User: A phenylalanine on a helix near the target's C-terminus stands out in this binding site. The target is a KilA-N DNA-binding domain-containing protein from Pedobacter.

Target sequence: MNEQNFVKVMENKEIQEDRVTDEMIMNRIYVLRGQKVMIDTDLARLYLIGDHKIRTILKKNSGRFPDDFMFSLNSEDELSLIRQDSELKHKSRRRASPIAFTEQGLSMLSGLLKSKQAIAVNIRIIRIFSLIRQILPDFPELYREMEQFKNSLLSSDH

Starting minibinder: GEHEVRDYAKFMSRMLGVPEKYLLRVFRALARLEERGASNPENRRETIREIARVARDFFLDHPEMLPQAVSLYILGVRLVGLLAQ

In silico complex, binder last:
Amino acid sequence: MNEQNFVKVMENKEIQEDRVTDEMIMNRIYVLRGQKVMIDTDLARLYLIGDHKIRTILKKNSGRFPDDFMFSLNSEDELSLIRQDSELKHKSRRRASPIAFTEQGLSMLSGLLKSKQAIAVNIRIIRIFSLIRQILPDFPELYREMEQFKNSLLSSDH
Amino acid sequence: GEHEVRDYAKFMSRMLGVPEKYLLRVFRALARLEERGASNPENRRETIREIARVARDFFLDHPEMLPQAVSLYILGVRLVGLLAQ
Repeated sequence: MNEQNFVKVMENKEIQEDRVTDEMIMNRIYVLRGQKVMIDTDLARLYLIGDHKIRTILKKNSGRFPDDFMFSLNSEDELSLIRQDSELKHKSRRRASPIAFTEQGLSMLSGLLKSKQAIAVNIRIIRIFSLIRQILPDFPELYREMEQFKNSLLSSDH
Repeated sequence: GEHEVRDYAKFMSRMLGVPEKYLLRVFRALARLEERGASNPENRRETIREIARVARDFFLDHPEMLPQAVSLYILGVRLVGLLAQ
């Protein structure tokens, strides 16, 4: 069961203190441009690889990453990121723009990772994204349900 | 426990754009459902009513955020269904 697997992973937090946990991954998933994304520097930390390794992979494999797989953050994206994670306010010195990876971008990246650590972490990342997609409504479903929800409120149903 | 509920609430608050306090109410209702037995249909119906109440409270507090209120409700109902398996 997906929910029970989710709970089991969270309950093993103590055993996994010196390893990447699902909670650590979840805390690094953001919403930018209406999409769930992860940021290149966070990924490097989770994979335990050098800061420049992901950008090197992208440089060598640029044809594998169309605009819907990855994008550089603009000013609006960076403000949105800070709103989602207030810790990032304190790191607001000018740097190279972060790169965001969508779910499909993370899936493409998985095939380019070499270390056992990075591969294992990426598999867990993809599983978490799959779970998110399973439990959250998509936009068409949400739109269809909005009128029914409003009508339920107006019926004074307690 | 309680810190897992808070961690789930914080995560989903970010995903849905809903203040954490409403997510906490939903996840606490789900935790109670799991304790009582999610296989019991009456327990599930009671929990869905609690979730609907949370979503209504959020919408009444933030009338401009109808899509977010609907998302909170749908999330809660889906999680009830997953616990029932």

How do the two meet?

Advisor: That phenylalanine, target F149, lies against binder helices 3 and 4. Binder helix 1 covers target M26, I29 and I132, and helices 1 and 4 share the target's I135 to P137 stretch. All structures and binding outcomes here come from a prediction model, not from measurement.

User: What does L83→K do to the binder?

Advisor: L83 has no stable contact with the target. Predicted affinity is essentially unchanged, so the change is not kept. Lysine finds no lasting partner either.

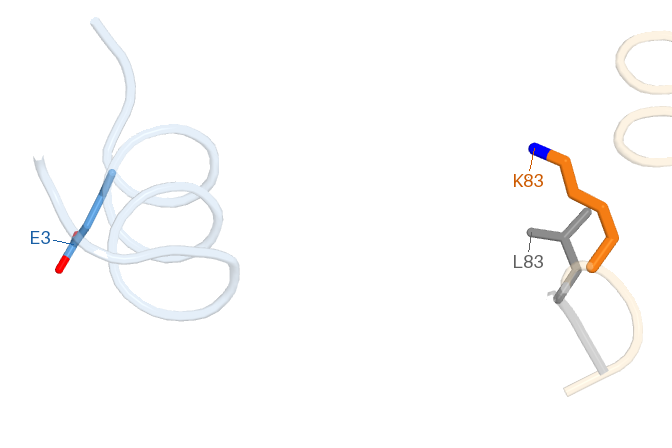
L83→K near target E3, with the old side chain gray, the new one orange and target residues blue. Dashes in these pictures mark polar contacts in a single prediction; the text follows the consensus of the predictions, so the two can differ.

User: And F59→W?

Advisor: F59 rests on target L153. The variant performs about as well in silico, and phenylalanine stays. Tryptophan leans on target K150 instead, while binder R14 adds contacts with target N27 and Y30, apparently for no net gain.

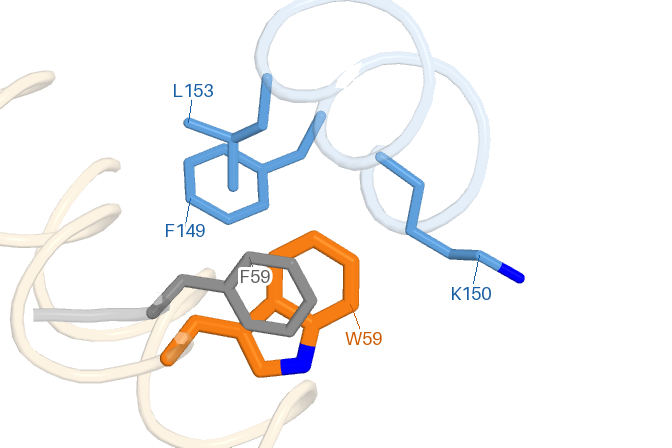
F59→W with target F149, K150 and L153.

User: What about Y8→D?

Advisor: Y8 only grazes target V7. Predicted binding holds steady, and tyrosine is retained. Aspartate makes no consistent contact, but there seems to be little to lose.

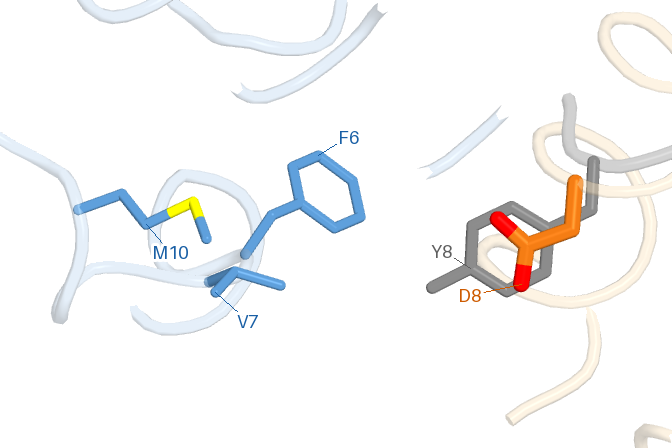
Y8→D with target F6, V7 and M10.

User: How do A55→Q and S71→W fare together?

Advisor: A55 sits against target F149, and S71 brushes target P137 and L142. The pair leaves predicted affinity about level and is dropped. Glutamine keeps the F149 contact, and tryptophan settles onto P137 and L142. Binder F59 replaces binder Y73 against F149, so gains and losses may cancel.

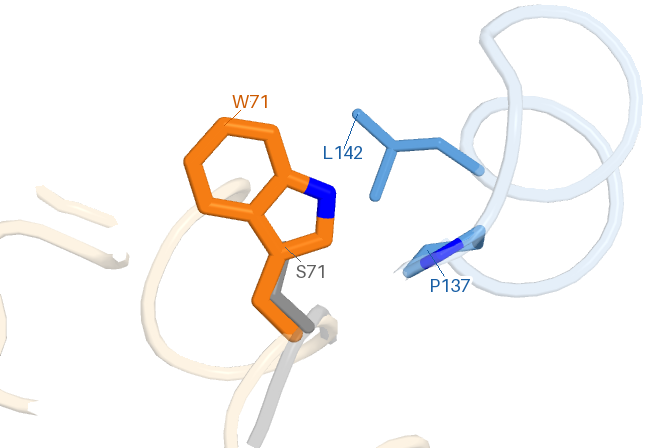
S71→W with target P137 and L142.

User: What happens with M15→F?

Advisor: M15 nestles among target I29, V31 and K36. Predicted affinity decreases, so the start remains the best design so far. The variant has no reliable modelled pose, but a rigid ring may be too bulky for this spot.

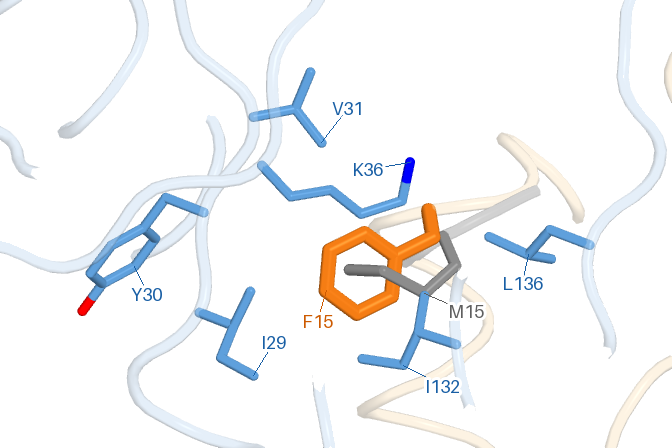
M15→F with target I29, V31, K36 and their neighbours.

User: And Y8→F?

Advisor: The tyrosine has just its faint contact with target V7. Removing its hydroxyl makes no real difference to predicted binding and is not adopted. The ring now lies on target M10, without evident benefit.

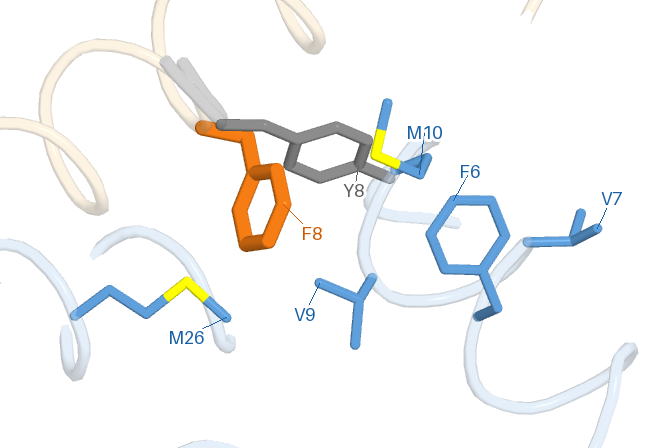
Y8→F with target F6, V7, V9, M10 and M26.

User: What does E34→N do?

Advisor: E34, on binder helix 2, has no regular target partner. The variant is a comparable predicted binder and is set aside. Asparagine also stays out of the interface, which probably explains the tie.

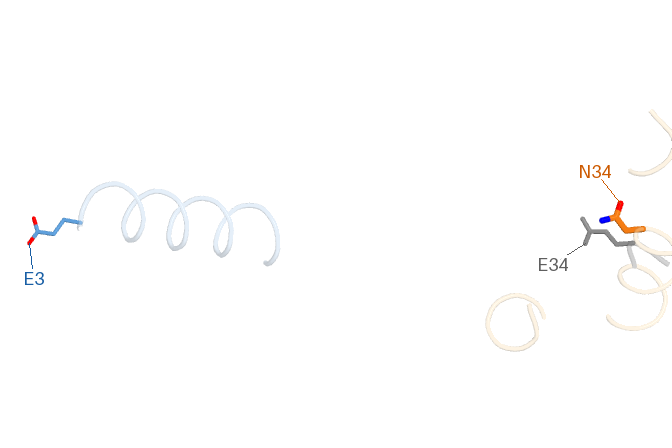
E34→N with target E3.

User: How about R14→L with V70→F?

Advisor: R14 hydrogen-bonds to the backbone of target M26 and I29 and touches Q84. V70 fits among target L142, M146 and F149. This variant is expected to be a weaker binder, and neither change is kept. Its placement is uncertain. Crowding at position 70 is plausible, but the two effects cannot be separated.

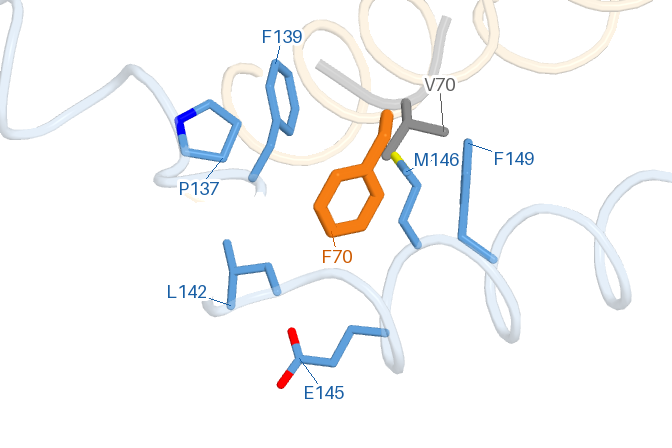
V70→F with target L142, M146, F149 and nearby residues.

User: And L16→F?

Advisor: L16 contacts target L136. The change is predicted to diminish binding and is discarded. No dependable pose emerges, so a poor fit of the broad ring against this target loop is only a guess.

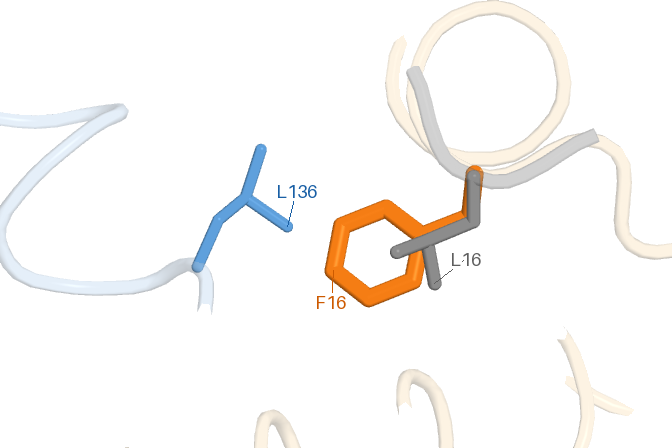
L16→F with target L136.

User: What about R14→F plus L83→S?

Advisor: R14 bonds to the target backbone at M26 and I29, while L83 is outside the interface. The pair underperforms in silico, leaving the start in place. The model cannot position this binder with confidence. Position 14 is the likelier cause, given its location, but this variant does not isolate it.

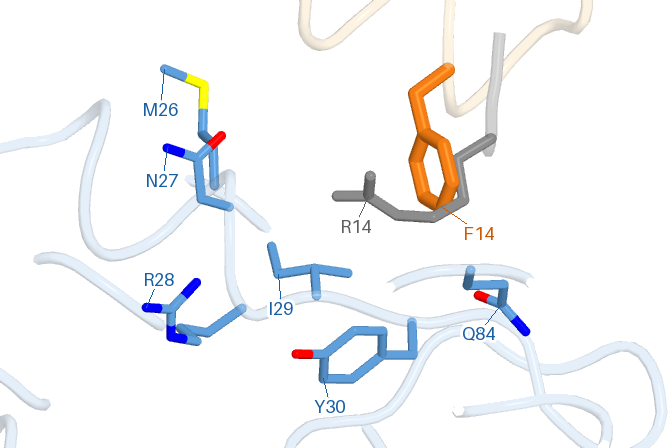
R14→F with target M26 through Y30 and Q84.

User: What happens with L16→M?

Advisor: The leucine lies against target L136. Predicted affinity increases, making this the best design so far. Methionine keeps that contact, and binder M12 now reaches L136 too. A flexible, unbranched chain may adapt to the loop better than leucine or phenylalanine.

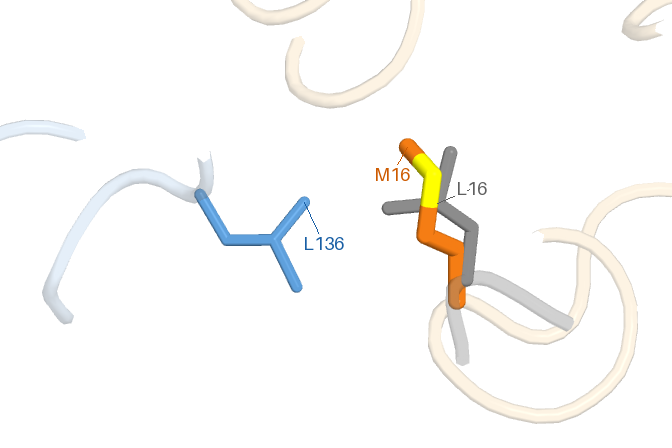
L16→M with target L136.

User: With M16 carried forward, what does A55→Q do alone?

Advisor: A55 touches target F149. Predicted binding is much the same, so alanine stays. Glutamine also touches F149, while binder A69 loses that ring and binder R56 loses target L153, at no apparent cost.

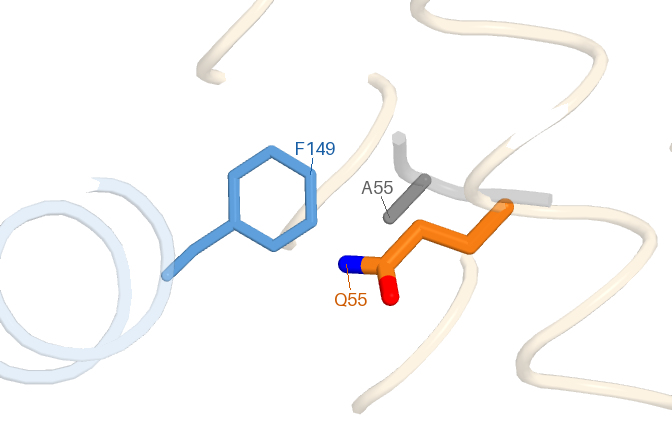
A55→Q with target F149.

User: And M15→I together with L75→V?

Advisor: M15 meets target I29, V31 and K36, and L75 meets target I135. This variant is expected to be a much stronger binder and becomes the best design so far. I15 retains only K36, whereas V75 spans target I135 and L136. Binder L79 gains contact with I135, and binder M12 leaves L136. Compact branched side chains may let the helices seat more snugly, but the contacts do not explain so large a gain, and neither change can be credited alone.

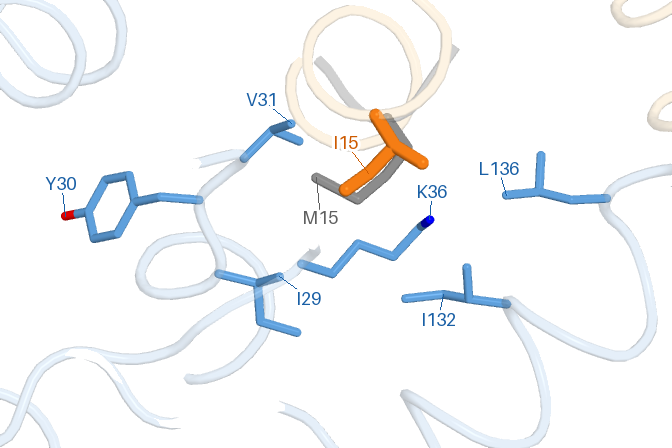
M15→I with target I29, Y30, V31, K36, I132 and L136.

User: Building on I15, M16 and V75, what about F11→K?

Advisor: F11 covers target M26, I29 and I132. Predicted affinity decreases sharply, so phenylalanine stays. Lysine forms a salt bridge with target E23 and touches M26 and N27, but abandons I29 and I132, and binder M12 loses target I135. An ion pair probably cannot repay the lost hydrophobic packing.

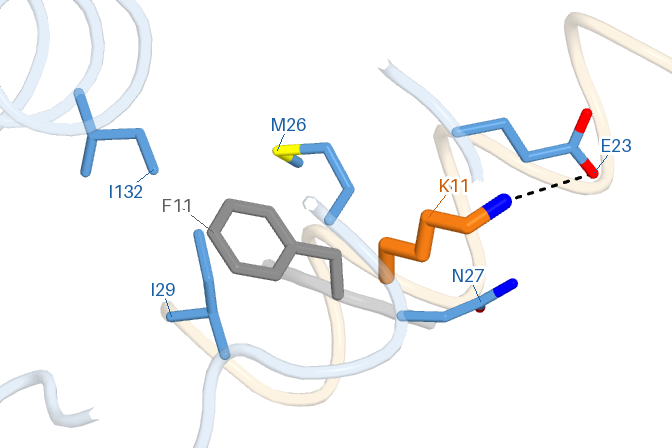
F11→K with target E23, M26, N27, I29 and I132.

User: How does I74→E fare?

Advisor: I74 lies against target P137 and E145. The variant is a far poorer predicted binder and is dropped. Glutamate still touches P137 but brings its negative charge close to E145, which also loses contact with binder V70. Repulsion is the likely cause.

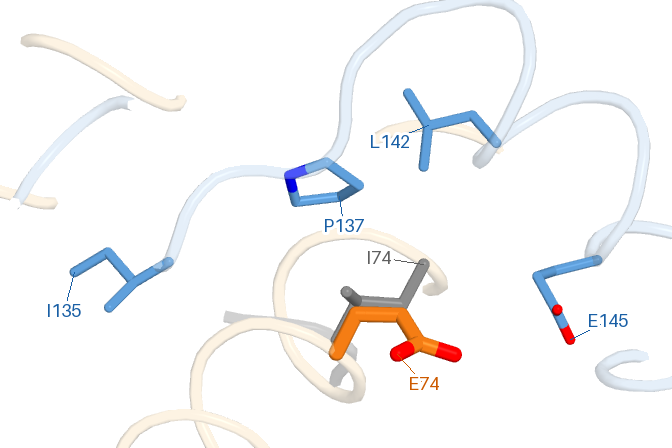
I74→E with target I135, P137, L142 and E145.

User: And R14→I?

Advisor: In the best design so far, R14 hydrogen-bonds to the backbone of target M26, I29 and Q84. Predicted affinity hardly moves, and arginine is retained. Isoleucine merely skims target I29, V31 and Q84, which suggests those hydrogen bonds are dispensable, at least in this design.

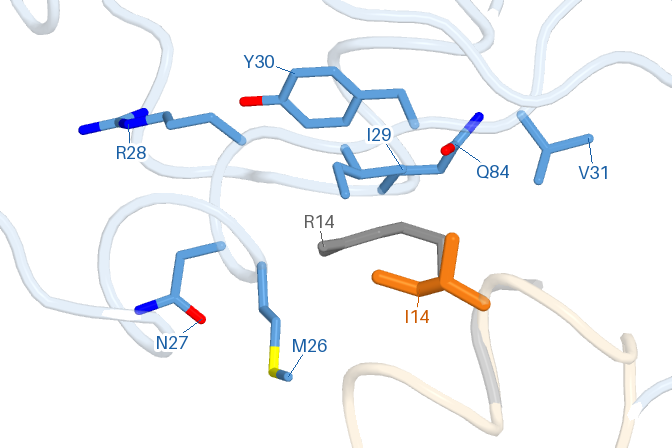
R14→I with target M26 through V31 and Q84.

User: What does R56→L do?

Advisor: R56 rests on target L153. The variant underperforms in silico and is not kept. Leucine has no steady contact, binder F59 also loses L153, and binder A55 and L66 lose target F149. Arginine's reach may help hold this end of the interface together.

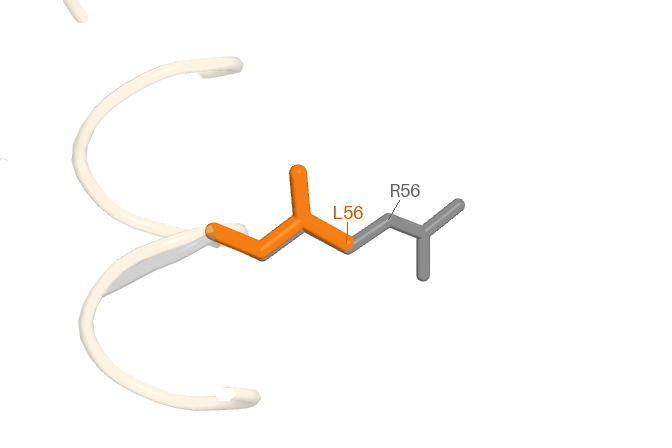
R56→L, with the old binder laid onto the new pose and no target residue near enough to draw.

User: What about D7→V?

Advisor: D7 sits against target E23. The change is predicted to boost binding and is kept. Valine preserves the contact, binder H3 gains a hydrogen bond to E23, and binder E4 is no longer close to that glutamate. Relief of repulsion between acidic side chains probably accounts for the gain.

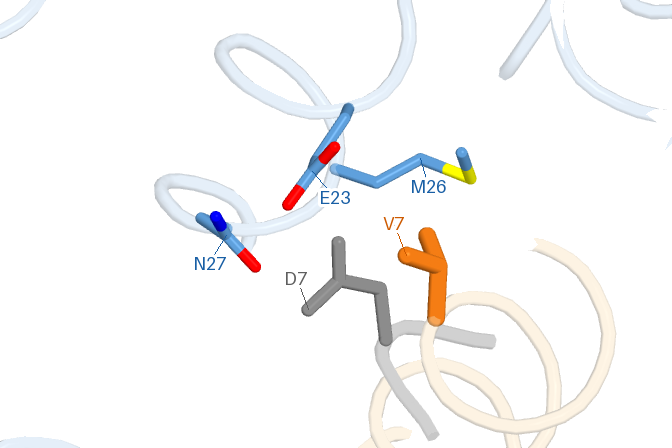
D7→V with target E23, M26 and N27.

User: Which design is best overall?

Advisor: The one carrying D7→V, M15→I, L16→M and L75→V. It is a far better predicted binder than the start, with a confidently modelled interface.

Its sequence is: GEHEVRVYAKFMSRIMGVPEKYLLRVFRALARLEERGASNPENRRETIREIARVARDFFLDHPEMLPQAVSLYIVGVRLVGLLAQ

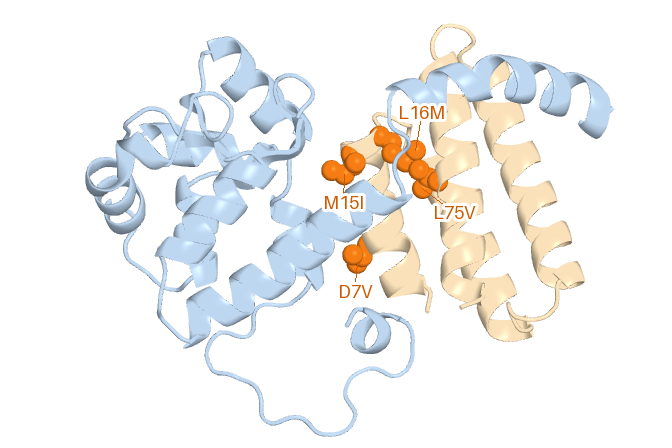
The final complex, with the target pale blue, the binder pale orange and side chains that differ from the start as orange spheres.

User: What does this target want from a binder?

Advisor: The predictions favor a hydrophobic face with carefully sized side chains. On the binder, that means phenylalanine at 11 over target M26, I29 and I132, flexible methionine at 16 against target L136, and isoleucine at 74 on target P137. Compact I15 and V75 are favored as a pair. Long arginine is preferred to leucine at 56, beside target L153, and neutral valine to aspartate at 7, beside target E23.

In the final model, binder A55, L66, A69, V70 and Y73 surround target F149, and binder R78 forms a salt bridge with target E141, though no variant shows how much each contributes. Binder positions 8, 34, 55 and 59 tolerate the changes tried, as 83 does lysine and 14 does isoleucine.

The predictions argue against acidic side chains facing target E23 or E145, phenylalanine at binder positions 15 or 16, and trading the hydrophobic packing of binder F11 for a salt bridge.